This is a design problem against RelE, a bacterial addiction module toxin; proteins of this family are the toxic halves of toxin-antitoxin pairs. The binder is a minibinder of 69 residues, built from three helices joined by loops. No binding has been measured here: every structure, contact and outcome below is computed, so each is a prediction.

Target sequence: MILTFYIISDIIIVQSKPTGFAGRWSLIREVELYSTADGDEPVADFLNSLPPKHQAKAFHEIDLLAEFGNALKEPYVKHIKGDIWELRIRFSSDISRIFYFTWQADTIVLLHGFVKKTQKTPPREIGTAQKRMEDFKHRNS

Starting binder sequence: MKRLKVKKSLLMRHLRILFKYLYAKYPEKKEEFKKVFEEVEKIGKVGDEESIKKLKKIVKKAKEYLKNP

Folding the sequences together gives this model.
Amino acid sequence: MILTFYIISDIIIVQSKPTGFAGRWSLIREVELYSTADGDEPVADFLNSLPPKHQAKAFHEIDLLAEFGNALKEPYVKHIKGDIWELRIRFSSDISRIFYFTWQADTIVLLHGFVKKTQKTPPREIGTAQKRMEDFKHRNS
Amino acid sequence: MKRLKVKKSLLMRHLRILFKYLYAKYPEKKEEFKKVFEEVEKIGKVGDEESIKKLKKIVKKAKEYLKNP
């Protein structure tokens, strides 16, 4: 057990009511990176491939997604197909996307990241995300 | 190695968000939680598989604490 848990669990004398800020914790989602059965983590590899400032922006956008969940709207996120959504990441003229879905209402599973070279998303990118989502659901049911 | 760094970064960022909410929910315990977060940061600096497992457990505990009335 970690010092954190010990302190938290031993002293819970709370008379303060949550503020509006504190009440938003119910929107907070865990972030999970899709991994293959072999242990590959393509979104981790994608994030590592980004130039530093673009990567920092990607982490920031992931933070917003985790904190705000489905309260986040365009232009930050966009529905793509079925359960698949896209997180939109822009730093200057650099554009990338991360496809994700929400698992069991409380987890954002990051499926597929790519640098956007054209205005239209290639169907191959969507197909990749769909396959990974089905694989995740199968192995975690 | 590079994957662990990304996973650690995401977990530490998530924990910083959760602790922000702990500070707001329990303002009278804010200094205690800040000291706890200093220990969380030390675990994050290690950044190995065991440290990531520890960070994930802390996430679960923080969320449970936020759920309690």

The starting design lays its first helix across a mixed surface of the target. At one end, the target's D40, E41 and D45 form an acidic patch, met by the binder's R3 and K7. In the middle, the target's L33, A44, L47, F59 and I62 make a greasy stretch, covered by the binder's V6, S9 and L10. At the other end, the target's W25, I28, D63 and E67 mix oily and acidic character, and the binder's R13, I17, K20 and Y21 reach them. The binder's third helix adds K63 beside the target's E30, and L66 and K67 against the target's W25. Each trial below changes the best design so far, called the template.

## Trial 1: R3L/F19W/Y26R

This trial joins three substitutions: R3L in the binder's first loop, F19W in helix 1 and Y26R in the loop after it. The result is less likely to bind, by the model, and the template stays as it is. R3 packs on the target's D40 and A44 and forms salt bridges with D40 and D45; L3 keeps only A44. Neither W19 nor R26 makes a steady contact. Losing a positive charge beside two acids probably hurts, but the three changes came together, so the blame cannot be assigned.

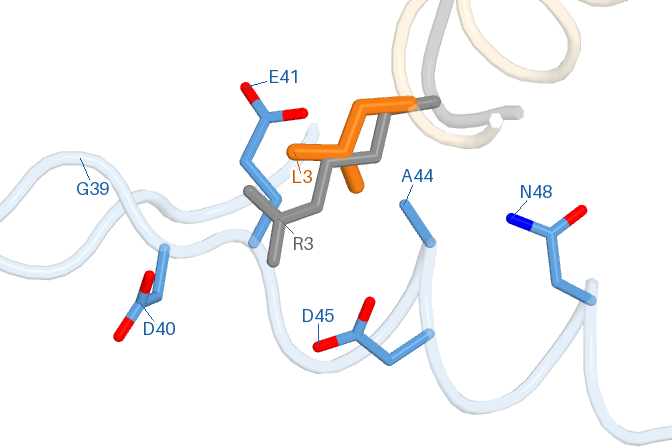
Close-up of R3L, with the old side chain in gray, the new one in orange and the target's G39, D40, E41, A44, D45 and N48 in blue. These views use one predicted model apiece and draw its polar contacts as dashes; the text follows the consensus of the predictions, so the two can differ.

## Trial 2: R3Y

Here R3Y is the only change, in the same loop. By the model this design is more likely to bind, and it becomes the template. The salt bridges of R3 go, but Y3 packs on the target's D40, E41, A44 and D45, with hydrogen bonds to D45 and to the backbone of E41. A plausible reason is that tyrosine offers both an aromatic ring and a polar hydroxyl to a patch that is part greasy, part acidic.

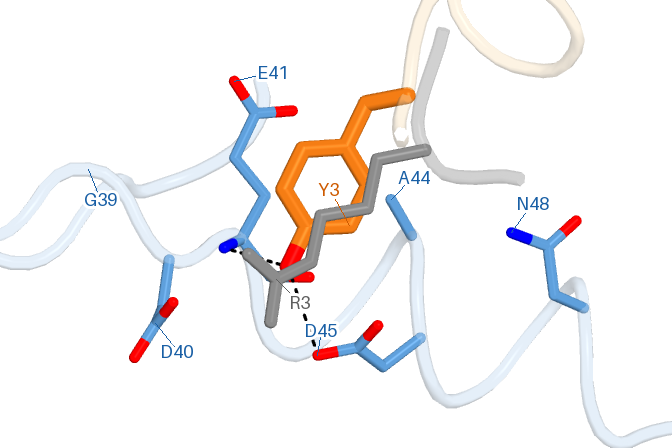
Close-up of R3Y beside the target's G39, D40, E41, A44, D45 and N48.

## Trial 3: H14I

H14I changes the middle of helix 1, where H14 only grazes the target's I28, R29, E30 and A66. The variant is much less likely to bind, by the model, and is dropped. The prediction no longer settles on a trustworthy placement for the binder, so there are no new contacts to compare. The light touch of H14 does not explain so large a loss.

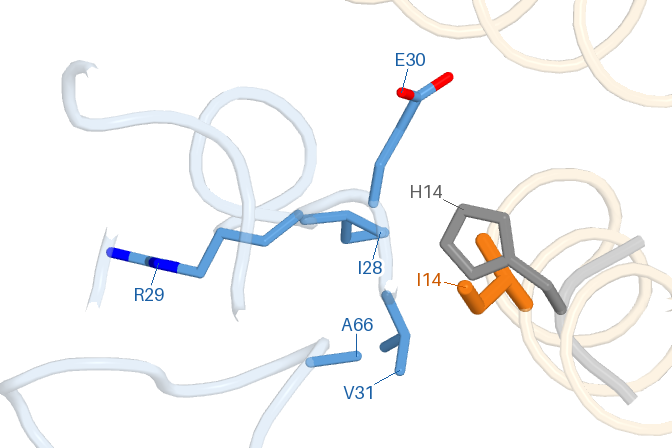
Close-up of H14I beside the target's I28, R29, E30, V31 and A66.

## Trial 4: K63R

The substitution is K63R, in helix 3. It leaves predicted binding about where it was, and the template is kept. K63 packs on the target's E30. R63 does too, and adds a salt bridge with E30 and a hydrogen bond to the backbone of I28, while the binder's K67 loses its packing on W25. The positive charge is kept, which may be why so little changes overall.

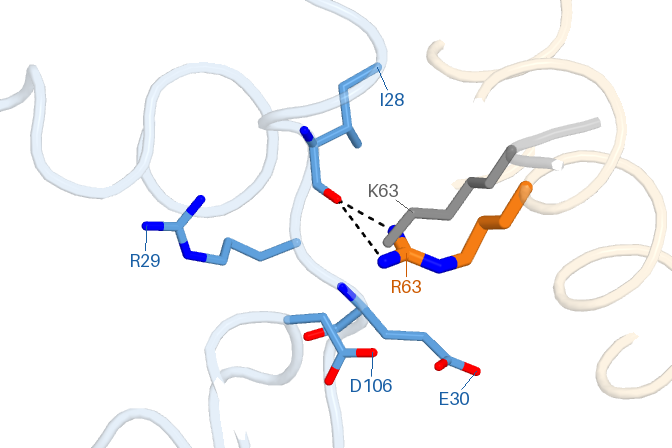
Close-up of K63R beside the target's I28, R29, E30 and D106.

## Trial 5: K42E

K42E reverses a charge in helix 2, at a position with no steady contact to the target. The model sees the design as about equally likely to bind, and the template stands. E42 also touches nothing steadily. The pose shifts a little, bringing the binder's H14 onto the target's E30, and F19 and F33 onto F5, with no clear benefit. Distance from the interface probably makes this position tolerant.

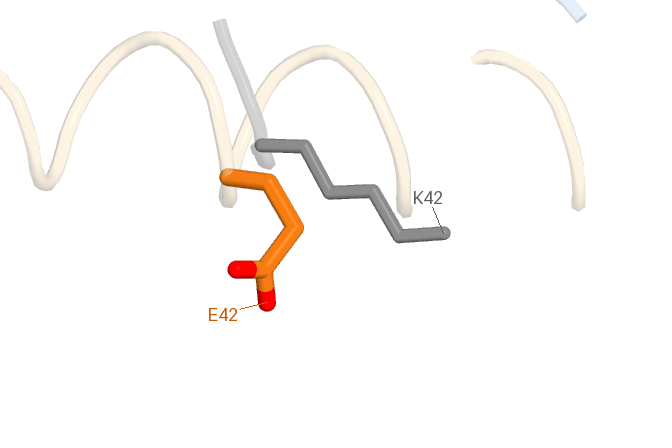
Close-up of K42E, with no target residue near enough to be drawn.

## Trial 6: I17V

I17V trims one carbon from a helix 1 side chain that faces the target. This small cut makes the design much less likely to bind, by the model, so I17 stays. I17 packs on the target's I28, D63 and E67; V17 only brushes I28 and E67, and the pose moves. The shorter side chain probably fills the space less well, though the size of the drop is surprising for so small a change.

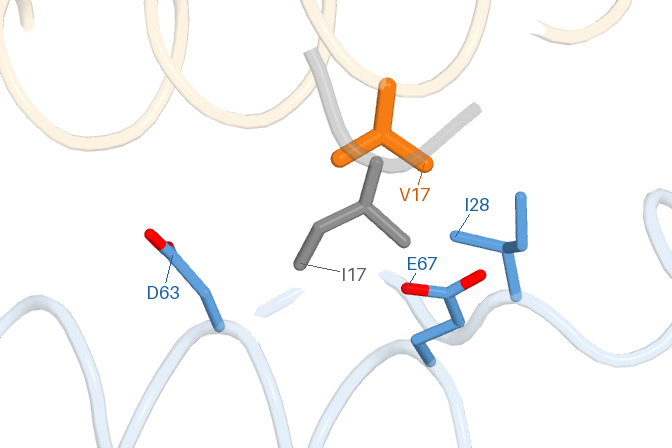
Close-up of I17V beside the target's I28, D63 and E67.

## Trial 7: I43S

I43S puts a small polar residue in place of a greasy one in helix 2. Predicted binding is essentially unchanged, and the template is kept. Neither I43 nor S43 has a steady contact with the target, which fits the flat result. The one difference is that the binder's H14 now packs on the target's E30.

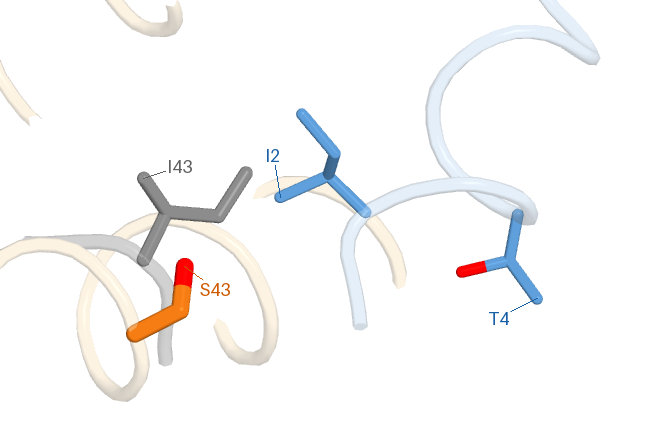
Close-up of I43S beside the target's I2 and T4.

## Trial 8: Y3F

Y3F returns to the first loop and removes only the tyrosine's hydroxyl. The design becomes much less likely to bind, by the model, and Y3 stays. Y3 packs on the target's D40, E41, A44 and D45 and makes its two hydrogen bonds; F3 packs on A44 and D45 alone, and the pose shifts. Since this is a single change, it suggests that the hydroxyl matters here, and not just the ring.

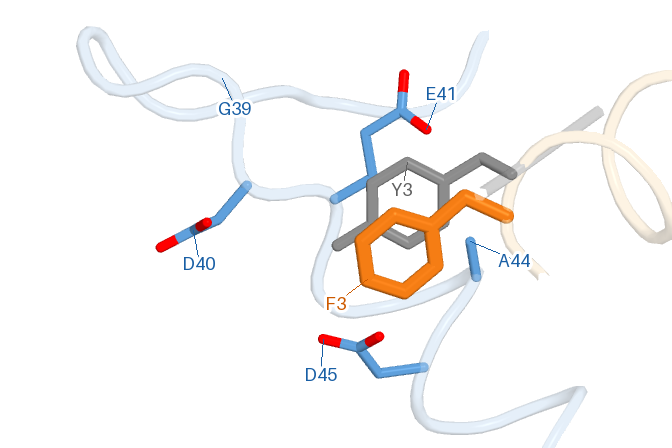
Close-up of Y3F beside the target's G39, D40, E41, A44 and D45.

## Trial 9: Y3R/H14Q

Two substitutions come together: Y3R, restoring the starting residue in the loop, and H14Q in helix 1. The pair is less likely to bind, by the model, and is not carried forward. R3 regains salt bridges with the target's D40 and D45, and bonds to the backbone of G39, but gives up the packing on D40, E41 and D45. Q14 packs on V31 and hydrogen-bonds to its backbone. New contacts at both positions do not rescue the design, and the share owed to each is unknown.

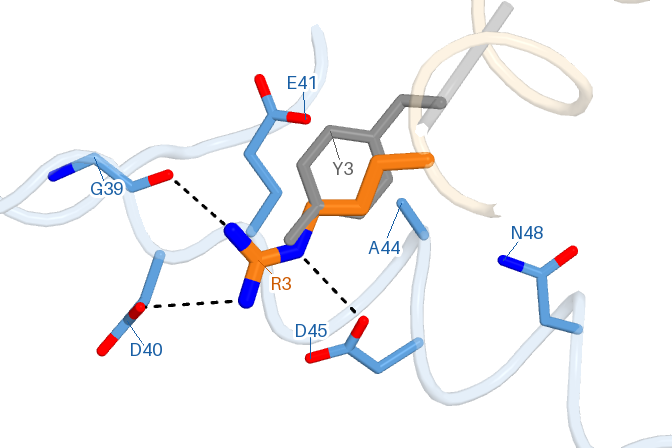
Close-up of Y3R beside the target's G39, D40, E41, A44, D45 and N48.

## Trial 10: S9Q/R13G/K63R

This trial changes S9Q and R13G on helix 1 and K63R on helix 3. The combination is more likely to bind, by the model, and becomes the template. Q9 packs on the target's F59, as S9 does. R13 packs on F59 and D63 and pairs with D63, whereas G13 barely meets D63. R63 gains a salt bridge with E30 and a hydrogen bond to the backbone of I28. K63R alone made little difference in an earlier template, so the source of the gain stays open; the lost R13 contacts evidently do not prevent it.

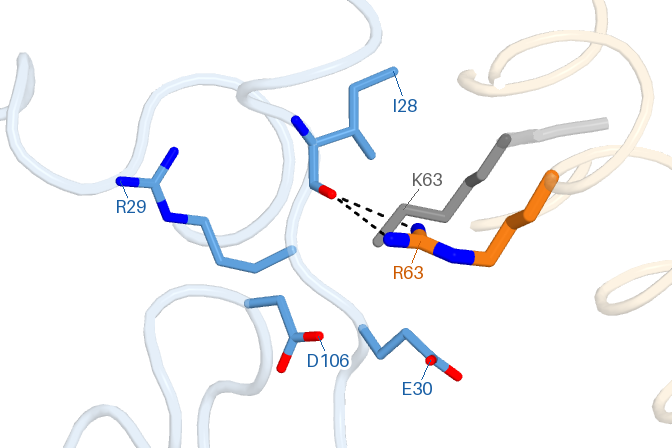
Close-up of K63R beside the target's I28, R29, E30 and D106.

## Trial 11: K5F/K20R

K5F and K20R both sit on helix 1, near its start and toward its far end. Together they make the design more likely to bind, by the model, and they are carried forward. K5 has no steady contact, while F5 lightly touches the target's Q55 and F59. K20 packs on F21 and pairs with E67; R20 keeps the salt bridge but not the packing. These modest contact changes do not show where the gain comes from.

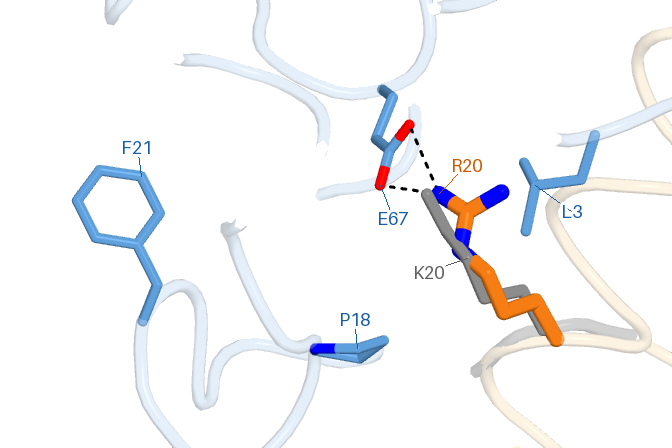
Close-up of K20R beside the target's L3, P18, F21 and E67.

## Trial 12: L10M/R20L/R63Y

Three substitutions are made: L10M and R20L on helix 1, and R63Y on helix 3. The outcome is a design much less likely to bind, by the model, and the template holds. M10 still packs on the target's L33, F59 and I62. L20 loses the salt bridge with E67 and finds no replacement. Y63 packs on I28 and E30 and keeps the hydrogen bond to the backbone of I28. Removing positive charge near acidic residues may contribute, but the trial does not separate the three.

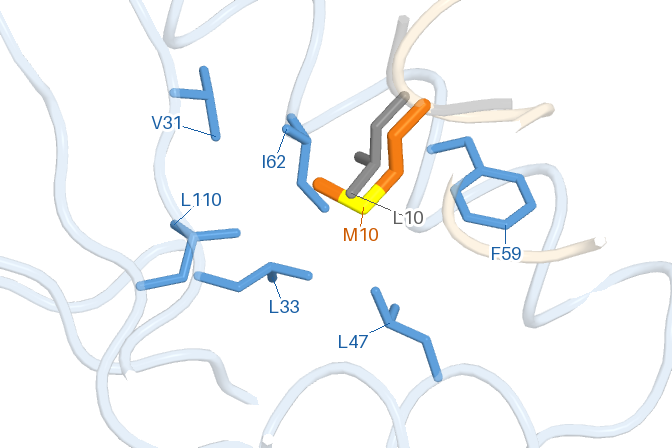
Close-up of L10M beside the target's V31, L33, L47, F59, I62 and L110.

## Trial 13: K2Q/F5T/R16L

K2Q in the first loop joins F5T and R16L on helix 1. By the model this version is much less likely to bind, and it goes no further. K2 has a salt bridge with the target's D40, which Q2 lacks. F5 lightly touches Q55 and F59; T5 touches nothing steadily. L16 gains packing on the target's S9. The pose also shifts, costing Y3 and V6 their packing on N48. The lost charge at position 2 is one likely factor among several.

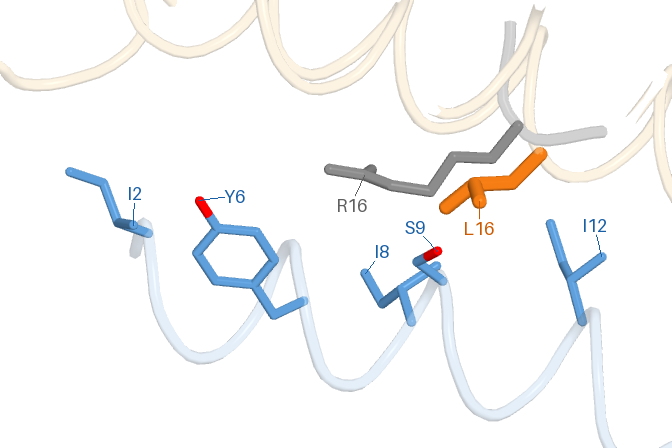
Close-up of R16L beside the target's I2, Y6, I8, S9 and I12.

## Trial 14: Y3R/H14Q

The pair from trial 9, Y3R and H14Q, is tried again in the newer template. Once more it is less likely to bind, by the model, and it is set aside. Y3 now packs on the target's A44, D45 and N48, with a hydrogen bond to D45. R3 keeps A44 and forms a salt bridge with D45, while Q14 packs on E30 and V31. Charge pairing at position 3 again fails to make up the difference, though H14Q may share the cost.

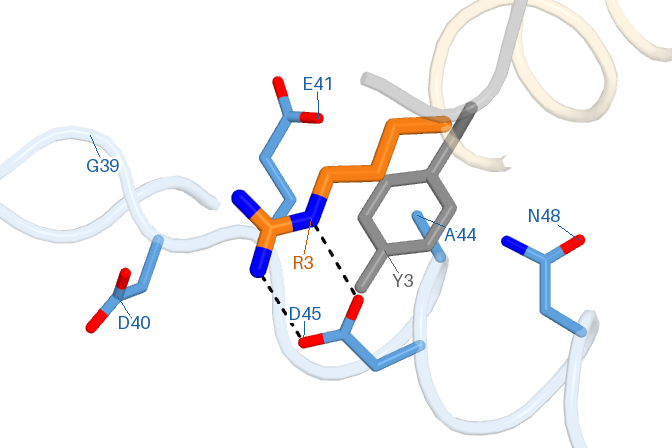
Close-up of Y3R in the newer template, beside the target's G39, D40, E41, A44, D45 and N48.

## Trial 15: Y3A/R16E/L18F

Y3A in the loop is combined with R16E and L18F on helix 1. The design is much less likely to bind, by the model, and the template is unchanged. A3 only grazes the target's E41 and A44, with the hydrogen bond to D45 gone. Position 16 has no steady contact before or after, and F18 packs on I28 just as L18 does. The small alanine leaves the clearest gap, which makes it the likeliest culprit, though not a proven one.

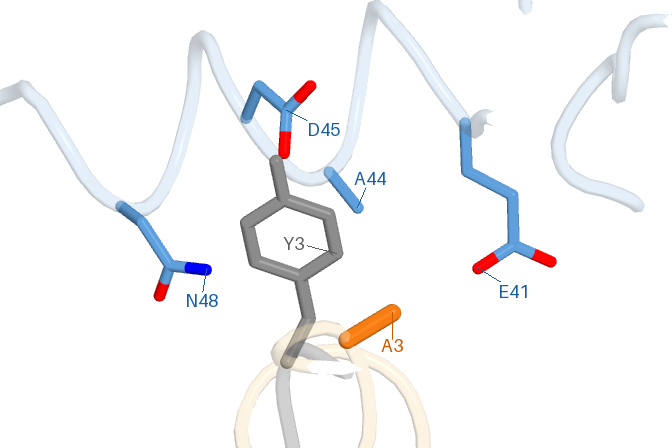
Close-up of Y3A beside the target's E41, A44, D45 and N48.

## Trial 16: Y3E/Q9D/R16K

This trial brings Y3E in the loop together with Q9D and R16K on helix 1. It is much less likely to bind, by the model, and is discarded. The binder has no dependable predicted placement, so the new side chains cannot be assigned contacts. In the template, Y3 sits by the target's A44, D45 and N48, and Q9 packs on F59. A negative charge at position 3 would probably be repelled by the acidic patch.

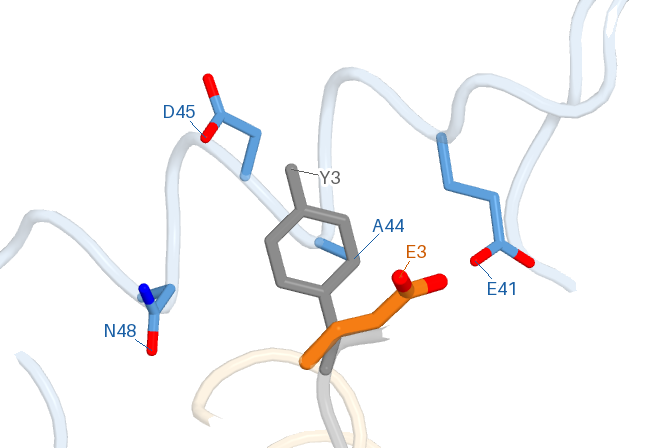
Close-up of Y3E, laid onto the earlier design's pose, beside the target's E41, A44, D45 and N48.

## Trial 17: L18V

L18V shortens a greasy side chain on helix 1. Predicted binding stays about level, and the template keeps L18. L18 packs on the target's I28, while V18 only skims it, and the pose shifts. With a single target residue involved, there is probably little to lose here.

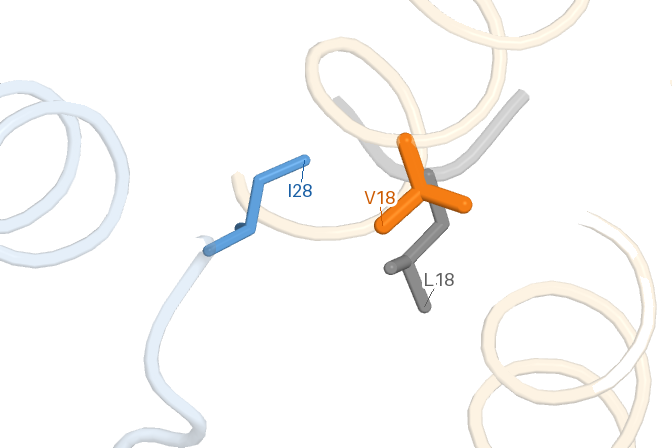
Close-up of L18V beside the target's I28.

## Trial 18: Y3R/Y21V

Y3R in the loop is paired with Y21V, toward the end of helix 1. The pair is much less likely to bind, by the model, and the template remains. R3 packs on the target's D40, has salt bridges with D40 and D45, and bonds to the backbone of G39. Y21 packs on A22, W25, I28 and E67 and hydrogen-bonds to E67; V21 keeps only W25. The loss of a large aromatic side chain and its polar group probably matters, but Y3R changes at the same time.

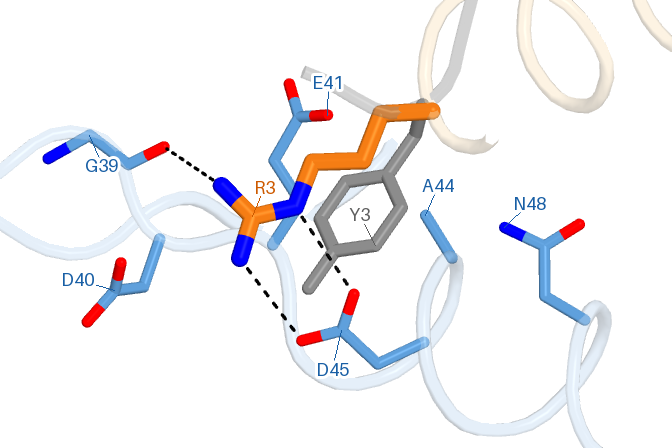
Close-up of Y3R, with the old binder laid onto the new pose, beside the target's G39, D40, E41, A44, D45 and N48.

## What this target wants from a binder

The best design overall is the one from trial 11. It carries R3Y, K5F, S9Q, R13G, K20R and K63R, and is much more likely to bind than the starting design, by the model.

Final binder sequence: MKYLFVKKQLLMGHLRILFRYLYAKYPEKKEEFKKVFEEVEKIGKVGDEESIKKLKKIVKKAREYLKNP

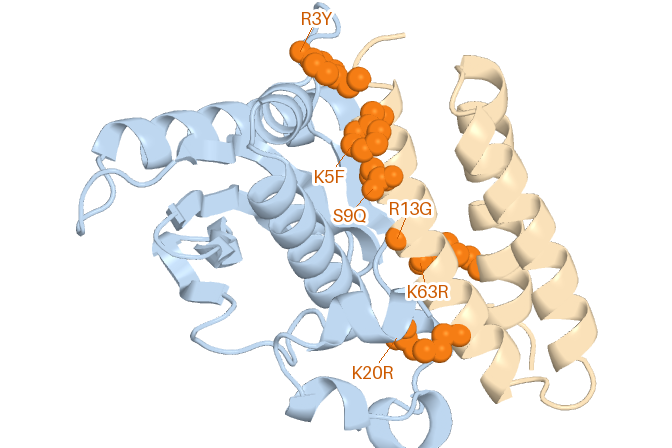
The whole final complex, with the target in pale blue, the binder in pale orange and the side chains that differ from the start as orange spheres.

The predictions favor a tyrosine at binder position 3, next to the target's A44 and D45. Tyrosine beats arginine and phenylalanine in single changes, and every trial that replaces it with arginine, alanine or glutamate, alongside other changes, also does worse. The side chain wanted here is aromatic and polar at once; a greasy, small or negative one looks unwise.

Along helix 1, I17 should stay: losing one carbon against the target's I28, D63 and E67 is costly in the model. Position 18 is more forgiving, since valine does about as well as leucine. Keeping L10 over the target's L33, F59 and I62 is sensible, though methionine was tried only in company. H14 should not become isoleucine, for reasons the contacts do not reveal, and glutamine there remains unresolved.

Positive charge suits the acidic places: K2 near the target's D40, K7 near E41, and R20 near E67. K7 was never varied, and the losses at positions 2 and 20 came in mixed trials, so this advice rests partly on general chemistry. At position 63, lysine and arginine look interchangeable when compared alone. Y21, which packs on W25 and bonds to E67, also looks worth keeping, with the same caution about mixed changes.

Not every contact is essential: glycine at position 13 gives up a salt bridge within a design that improves. Positions 42 and 43, away from the interface, tolerate change but offer no predicted gain. The safest course is to protect Y3 and I17, keep positive charge facing the target's acids, and test the combined substitutions one at a time.